# Shaping a minibinder against a DinB family protein

Our target was a DinB family protein from Flavobacteriales, and the sequence used may be just one domain of it.

Target sequence: MCFGHSILKFHIPTFLLETPFDALFVVPDGLNNHIFWNIAHCVATQQLLHYYLTGNDFRVDQKWVELYKKGTFPCFNEEEEDVENLVFILKETSKLLASDYDEGYFAEYKTYSTSFGLELRNIENAIIYNNIHEGIHLGHVMAQRKILLG

The starting minibinder, 93 residues long: NNGPTREQARAFDPELQRLYDRLEALGGNTKALDHLIRLARKMADPATPPEARRKYGQQTIAIAEVFIEALRENGHDELADDVQAFYERVRAA

The two are predicted to dock like this:
Amino acid sequence: MCFGHSILKFHIPTFLLETPFDALFVVPDGLNNHIFWNIAHCVATQQLLHYYLTGNDFRVDQKWVELYKKGTFPCFNEEEEDVENLVFILKETSKLLASDYDEGYFAEYKTYSTSFGLELRNIENAIIYNNIHEGIHLGHVMAQRKILLG
Amino acid sequence: NNGPTREQARAFDPELQRLYDRLEALGGNTKALDHLIRLARKMADPATPPEARRKYGQQTIAIAEVFIEALRENGHDELADDVQAFYERVRAA
Repeated sequence: MCFGHSILKFHIPTFLLETPFDALFVVPDGLNNHIFWNIAHCVATQQLLHYYLTGNDFRVDQKWVELYKKGTFPCFNEEEEDVENLVFILKETSKLLASDYDEGYFAEYKTYSTSFGLELRNIENAIIYNNIHEGIHLGHVMAQRKILLG
Repeated sequence: NNGPTREQARAFDPELQRLYDRLEALGGNTKALDHLIRLARKMADPATPPEARRKYGQQTIAIAEVFIEALRENGHDELADDVQAFYERVRAA
């Protein structure tokens, strides 16, 4: 069982590569963020839920978490390199989560209460919740894509 | 038009030009190849610091793997094999 896999198996990396650059960074009228932010935010949240709450160092640069964690706003100076970097980060963090889980990195979990009232008491709870959270943001991405690309 | 120029093909690799043409003939999106070309230019630039060149190499590997997987999932196994052979040649250099 590929327990550590995120919903990134739903071809988000391919989507990033194939989407026109400008569309990734347009904030549609009435919304507060863009496609790139939603995907990058999923990475930041994955790191917080799995690594921070188990007392482990992030597997991404700490600046990534600071730029994209809950409550941040999109940056407007991203370049093609940032898209390429996000593709790398998505693939790398997915691989590292699986190997870190198998190696026992997540033995102690700091219990965390989500805004939905669900308590995360261990890494398995967190992985399940994170997959739901990624699904929510994939829904945002799909809606933004529809608005911007038809 | 999404096709690379003859000059771009000479700058990167004749096989890359042929991959581009085959992808276009299938009606496929060429943006993944555009990213690979962009990264190749960055790695070839003498001004690129060694640490940045290593990072571009890592990004190239990740993007190539995503592209190959997408091609296989869509039933384009011969094209995927050729992209993989190109990637392995570039990686070995």

The site was mostly helical. One stretch of the target contributed P13, T14, L17 and E18, followed by loop residues T19 and P20; another contributed E80, E81, E84, N85, V87, F88 and K91. The binder faced them mainly with its second and third helices.

All structures and effects here were computed, not measured by experiment. Each mutant was built on, and compared with, the best design up to that point, which I'll call the reference.

## 1. A32W+H35Y

We began in binder helix 2, where A32 grazed target L17, and H35 rested against L17 and hydrogen-bonded to target E84. The change was predicted to hurt binding. W32 spread over target T14, L17 and E18, and Y35 reached E80 and V83, but the hydrogen bond disappeared. Perhaps that bond was worth more than the added surface.

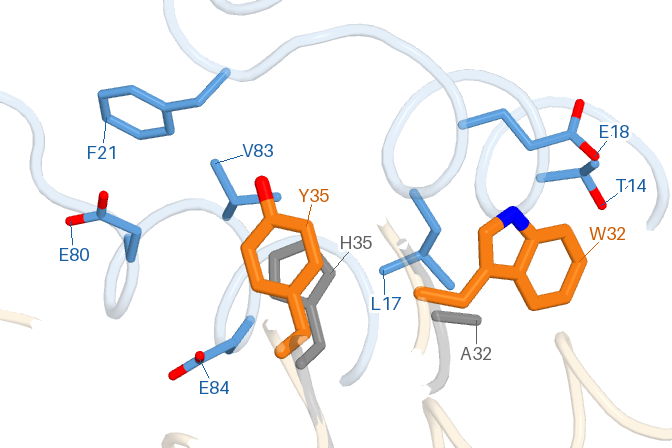
A32W+H35Y near target T14, L17, E18 and E84, with old side chains gray, new ones orange and target residues blue. The close-ups each come from a single predicted structure, whose polar contacts are dashed; the discussion ignores those that don't recur across predictions.

## 2. A62H+A70T

In helix 3, A62 sat against target F88 and K91, while A70 just brushed target T14. This binder was predicted to be far looser than the reference. No reliable placement emerged, so I can only suggest that histidine was too bulky for the space alanine had filled.

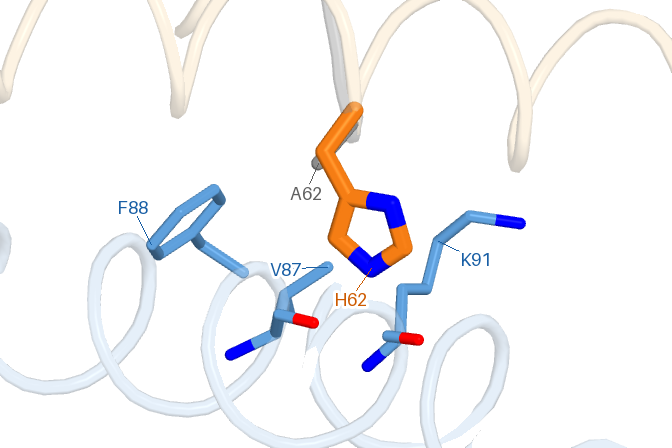
A62H laid onto the earlier design's pose, beside target V87, F88 and K91.

## 3. K31D+E65R

K31, in helix 2, lay along target E18, T19 and P20, and E65, in helix 3, touched target K91. Under these substitutions, predicted binding was much worse. The complex could not be modelled with confidence. Both reversed a charge, plausibly setting acid against E18 and base against K91.

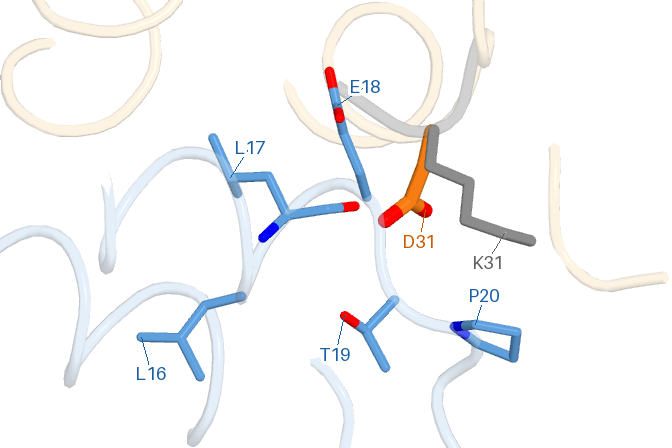
K31D laid onto the earlier design's pose, near target E18, T19 and P20.

## 4. Y56R+Q59V

On helix 3, Y56 leaned on target E81 and Q59 on target E84. The change was predicted to help binding, and this mutant became the reference. R56 formed a salt bridge with E81, while V59 kept E84 and added target F88. Charge pairing and nonpolar packing both made sense here, though I couldn't divide the credit.

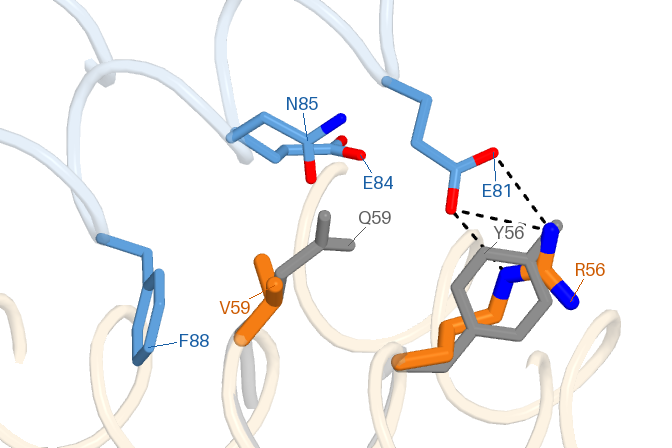
Y56R+Q59V with target E81, E84, N85 and F88.

## 5. R56D+E65Q

In that reference, R56 and E65 formed salt bridges with target E81 and K91, respectively. The mutant was expected to bind far more loosely. D56 had no lasting contact, and Q65 hardly reached K91. Losing both bridges, and adding an acid near the target's glutamates, probably explained it.

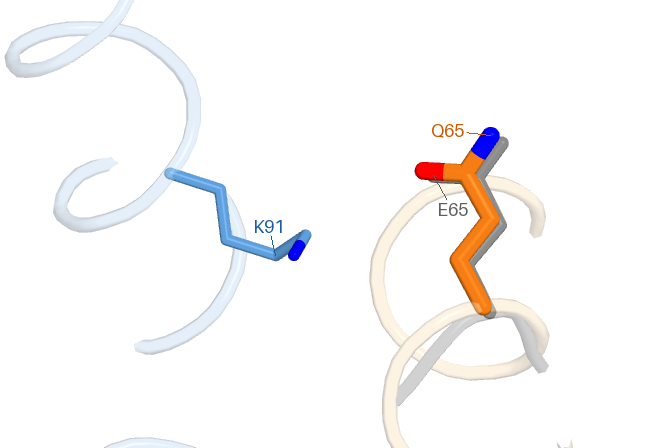
E65Q beside target K91.

## 6. H35K+V66F

H35 supplied its hydrogen bond to target E84, and V66, in helix 3, nestled among target P13, T14, L17 and K91. With this pair, computed binding was much worse. There was no trustworthy binding arrangement to inspect. Phenylalanine may have overfilled valine's niche, or lysine may have been a poor stand-in for the histidine ring.

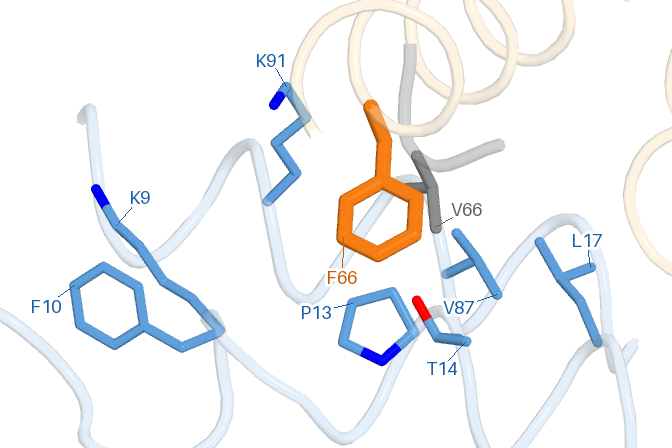
V66F among target P13, T14, L17, V87 and K91.

## 7. R38E+Q58W

R38, in helix 2, touched target E80 and E81 and formed a salt bridge with E84; Q58, in helix 3, lay against target F88. The change was predicted to weaken binding. The binder moved elsewhere, with W58 against target L118, L120, N125, I128 and Y129, and E38 making no consistent contact. Glutamate was presumably repelled by the acidic patch, while tryptophan may have favored a greasier surface.

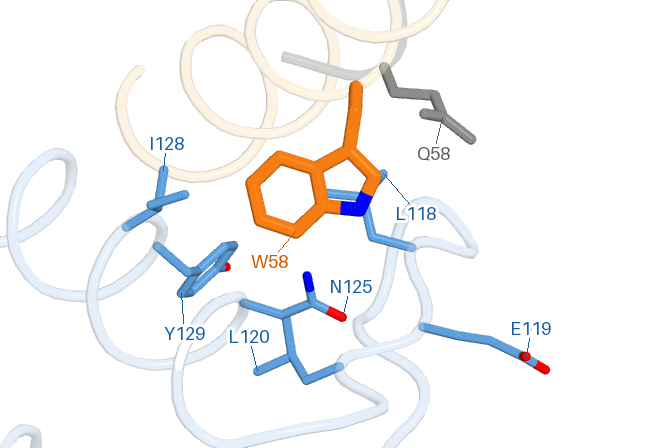
Q58W near target L118, L120, N125, I128 and Y129, with the old binder laid onto the new pose.

## 8. L39F+E65D

L39, in helix 2, rested on target E84, and E65 paired with target K91. This binder was likely far looser than the reference, according to the prediction. F39 still touched E84, but D65 scarcely met K91. Aspartate kept the charge yet was probably too short for the bridge, although the bulkier F39 could also have contributed.

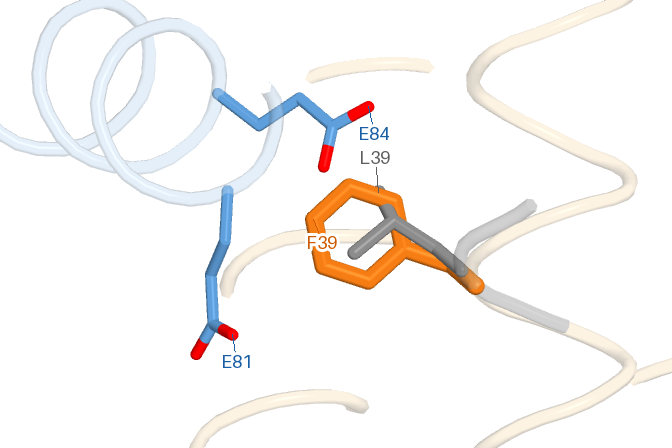
L39F beside target E81 and E84.

## 9. Q58Y+V66I

Here Q58 started against target F88, and V66 in its niche by target P13, T14, L17 and K91. Under these substitutions, modelled binding was worse. The binder shifted, neither new residue held a contact, and binder A62 and I63 lost target K91 and V87, respectively. Even modest extra bulk may have been hard to accommodate.

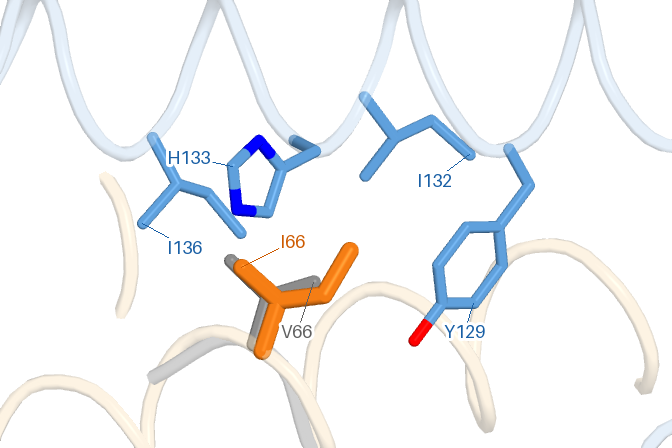
V66I with target Y129, I132, H133 and I136, the old binder laid onto the new pose.

## 10. N2D+R56Q

N2, in the binder's opening loop, only skimmed target E80, while R56 bridged to target E81. The change was predicted to hurt binding. Neither replacement stayed in contact with the target. Since N2 had been so peripheral, I suspected the lost bridge, though another negative charge near E80 might also have mattered.

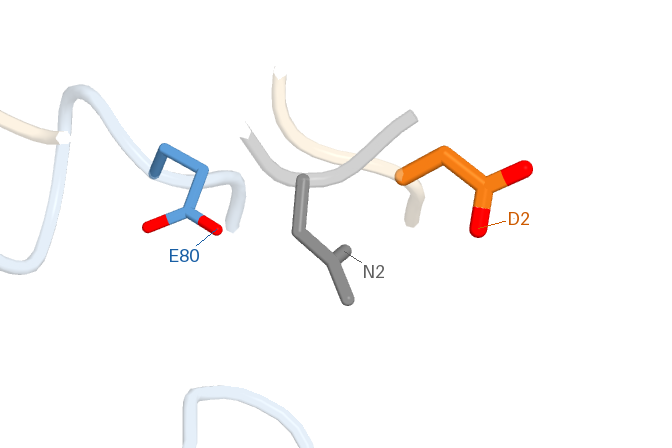
N2D near target E80.

## 11. R56Y+V59M

Again R56 began paired with target E81, and V59 sat against target E84 and F88. The prediction put this binder on par with the reference, which was retained. Y56 hydrogen-bonded to E81 and leaned against it, while M59 added target N85 to valine's contacts. So the salt bridge seemed replaceable, at least with methionine alongside.

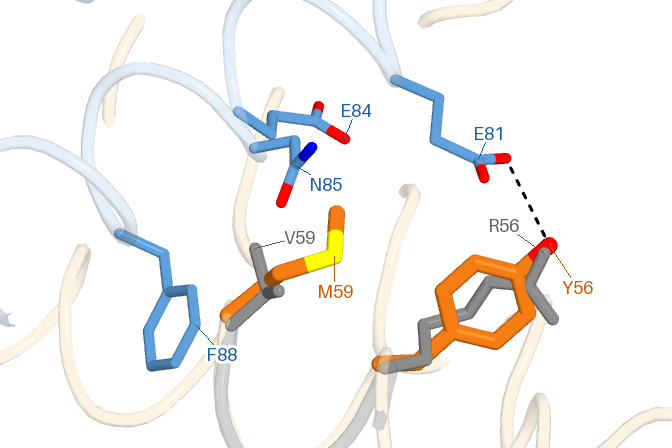
R56Y+V59M with target E81, E84, N85 and F88.

## 12. P14A+K31R

The binder's P14, in helix 1, had no regular contact with the target, while K31 touched target E18 and P20. With these substitutions, predicted binding was better, and both were carried forward. A14 stayed off the interface, R31 kept lysine's partners, and binder N29 lost a hydrogen bond to E18's backbone. Those contacts didn't explain the gain; alanine may have steadied helix 1.

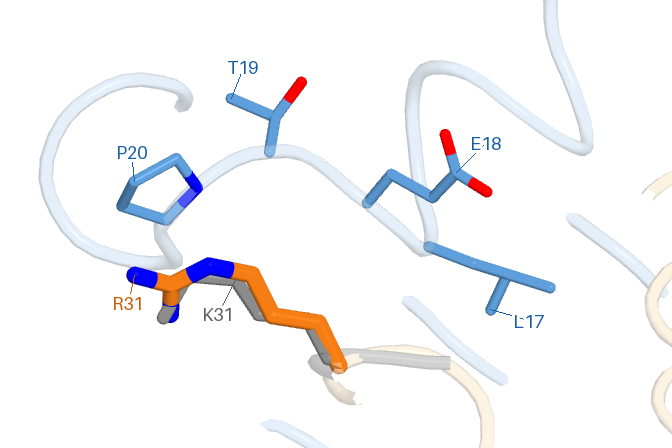
K31R beside target L17, E18, T19 and P20.

## 13. R31V+R56K

R31 now lay against target E18 and P20, with R56 still bridging to target E81. The change was predicted to be neutral, so the reference stood. K56 preserved the bridge, and V31 traded P20 for target L17. Binder N29 and A32 gained hydrogen bonds to the backbone of E18 and L17, respectively, possibly making up for arginine's lost reach.

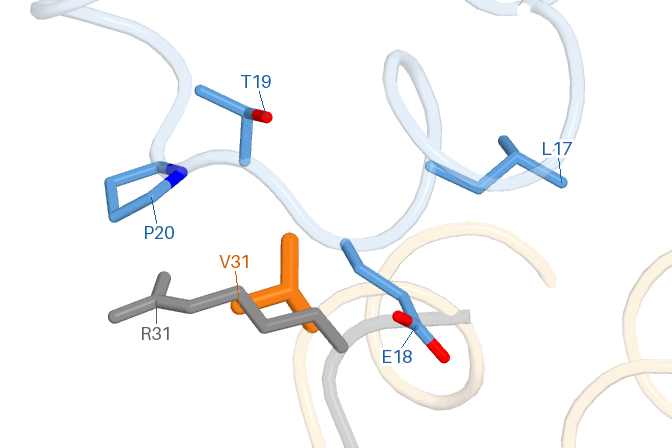
R31V beside target L17, E18, T19 and P20.

## 14. A32I+A70F

A32, in helix 2, touched target L17, and A70, in helix 3, grazed target T14 and E18. This binder was predicted to be tighter and became the reference. I32 covered L17 and E18, F70 settled against E18, and binder H35 gained a hydrogen bond to L17's backbone. A little contact was lost elsewhere, but the larger nonpolar side chains probably filled spare room around leucine and glutamate's carbon stem.

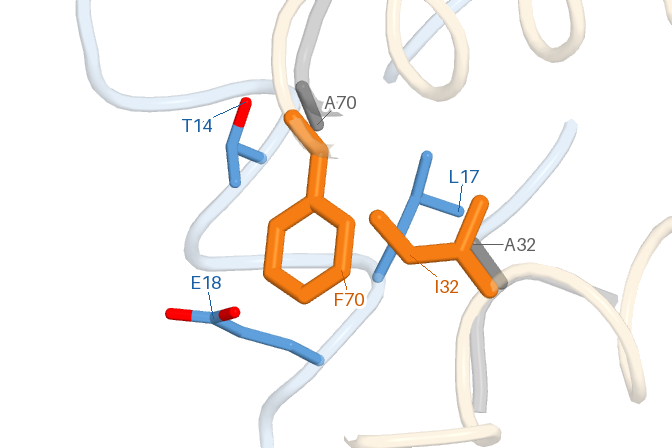
A32I+A70F with target T14, L17 and E18.

## 15. L39H+Q58V

L39 rested on target E84, and Q58 on target F88. Under this pair, predicted binding was far worse. H39 hydrogen-bonded to E84 and V58 still touched F88, while binder R38 lost its packing against target E81. These modest differences hardly accounted for so large a drop, though partly burying a polar ring may have been costly.

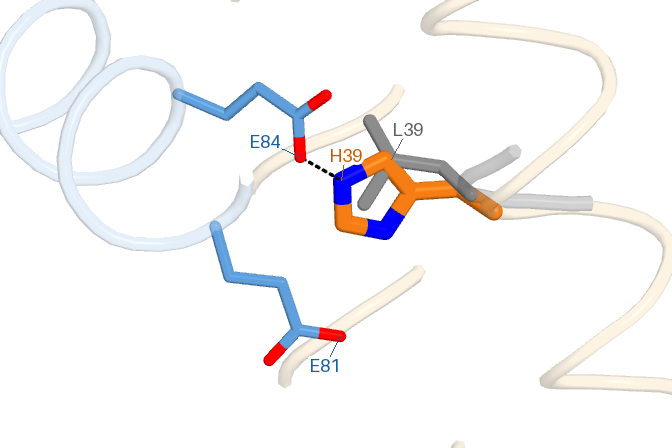
L39H beside target E81 and E84.

## 16. R31L+R38K

R31 touched target E18 and P20 and hydrogen-bonded to E18's backbone; R38 formed salt bridges with target E81 and E84. The change was predicted to hurt binding badly. The binder relocated, putting L31 against target F116, Y129, I132, H133 and I136, and leaving K38 without a stable partner. Since valine had been tolerated at 31, I suspected lysine couldn't span the glutamates as arginine had, though leucine may also have drawn the binder away.

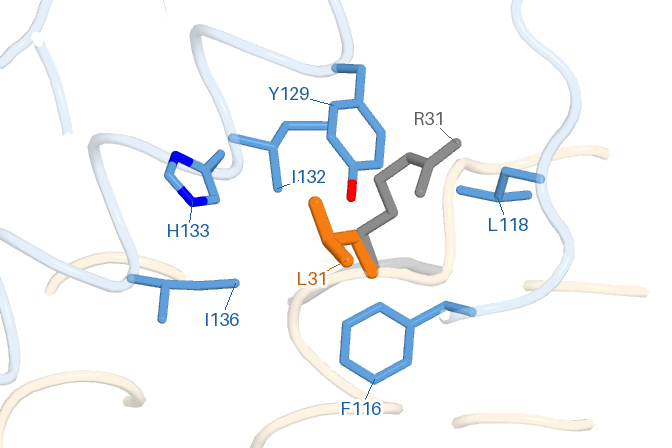
R31L near target F116, Y129, I132, H133 and I136, with the old binder laid onto the new pose.

## What this target asked of a binder

The best design overall was mutant 14, carrying P14A+K31R+A32I+Y56R+Q59V+A70F. It was predicted to bind far better than the starting design, with a confidently modelled interface.

Final sequence: NNGPTREQARAFDAELQRLYDRLEALGGNTRILDHLIRLARKMADPATPPEARRKRGQVTIAIAEVFIEFLRENGHDELADDVQAFYERVRAA

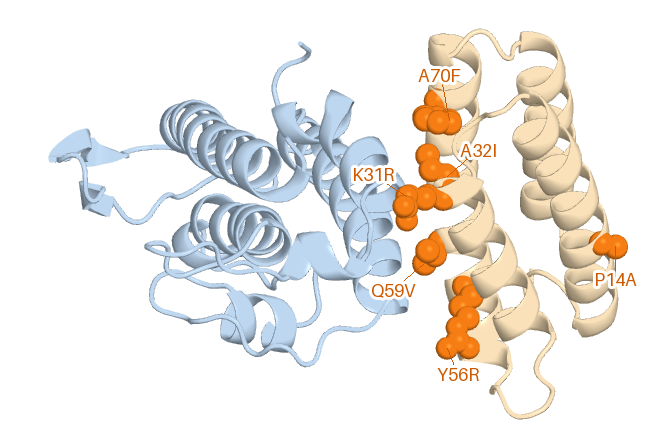
The final complex, with the target pale blue, the binder pale orange and side chains that differ from the start as orange spheres.

Because substitutions came in pairs, my advice about single positions is inference. At the target's acidic patch of E80, E81 and E84, the predictions favored arginine at binder position 38, histidine at 35 and leucine at 39. Position 56 did well with arginine, lysine or a hydrogen-bonding tyrosine. Opposite target K91, they favored a full-length glutamate at 65.

Around target L17 and E18, they favored isoleucine at 32 and phenylalanine at 70, with arginine or valine workable at 31. Near target F88, valine or methionine suited 59, and glutamine remained the choice at 58. Compact A62 and V66 completed the binder's core contacts, alongside the untested I63.

The predictions argued against acids at 31, 38 or 56, shortening or neutralizing E65, and enlarging 62 or 66. Aromatics at 58 and leucine at 31 also warranted caution, since those mutants were modelled out of their original position.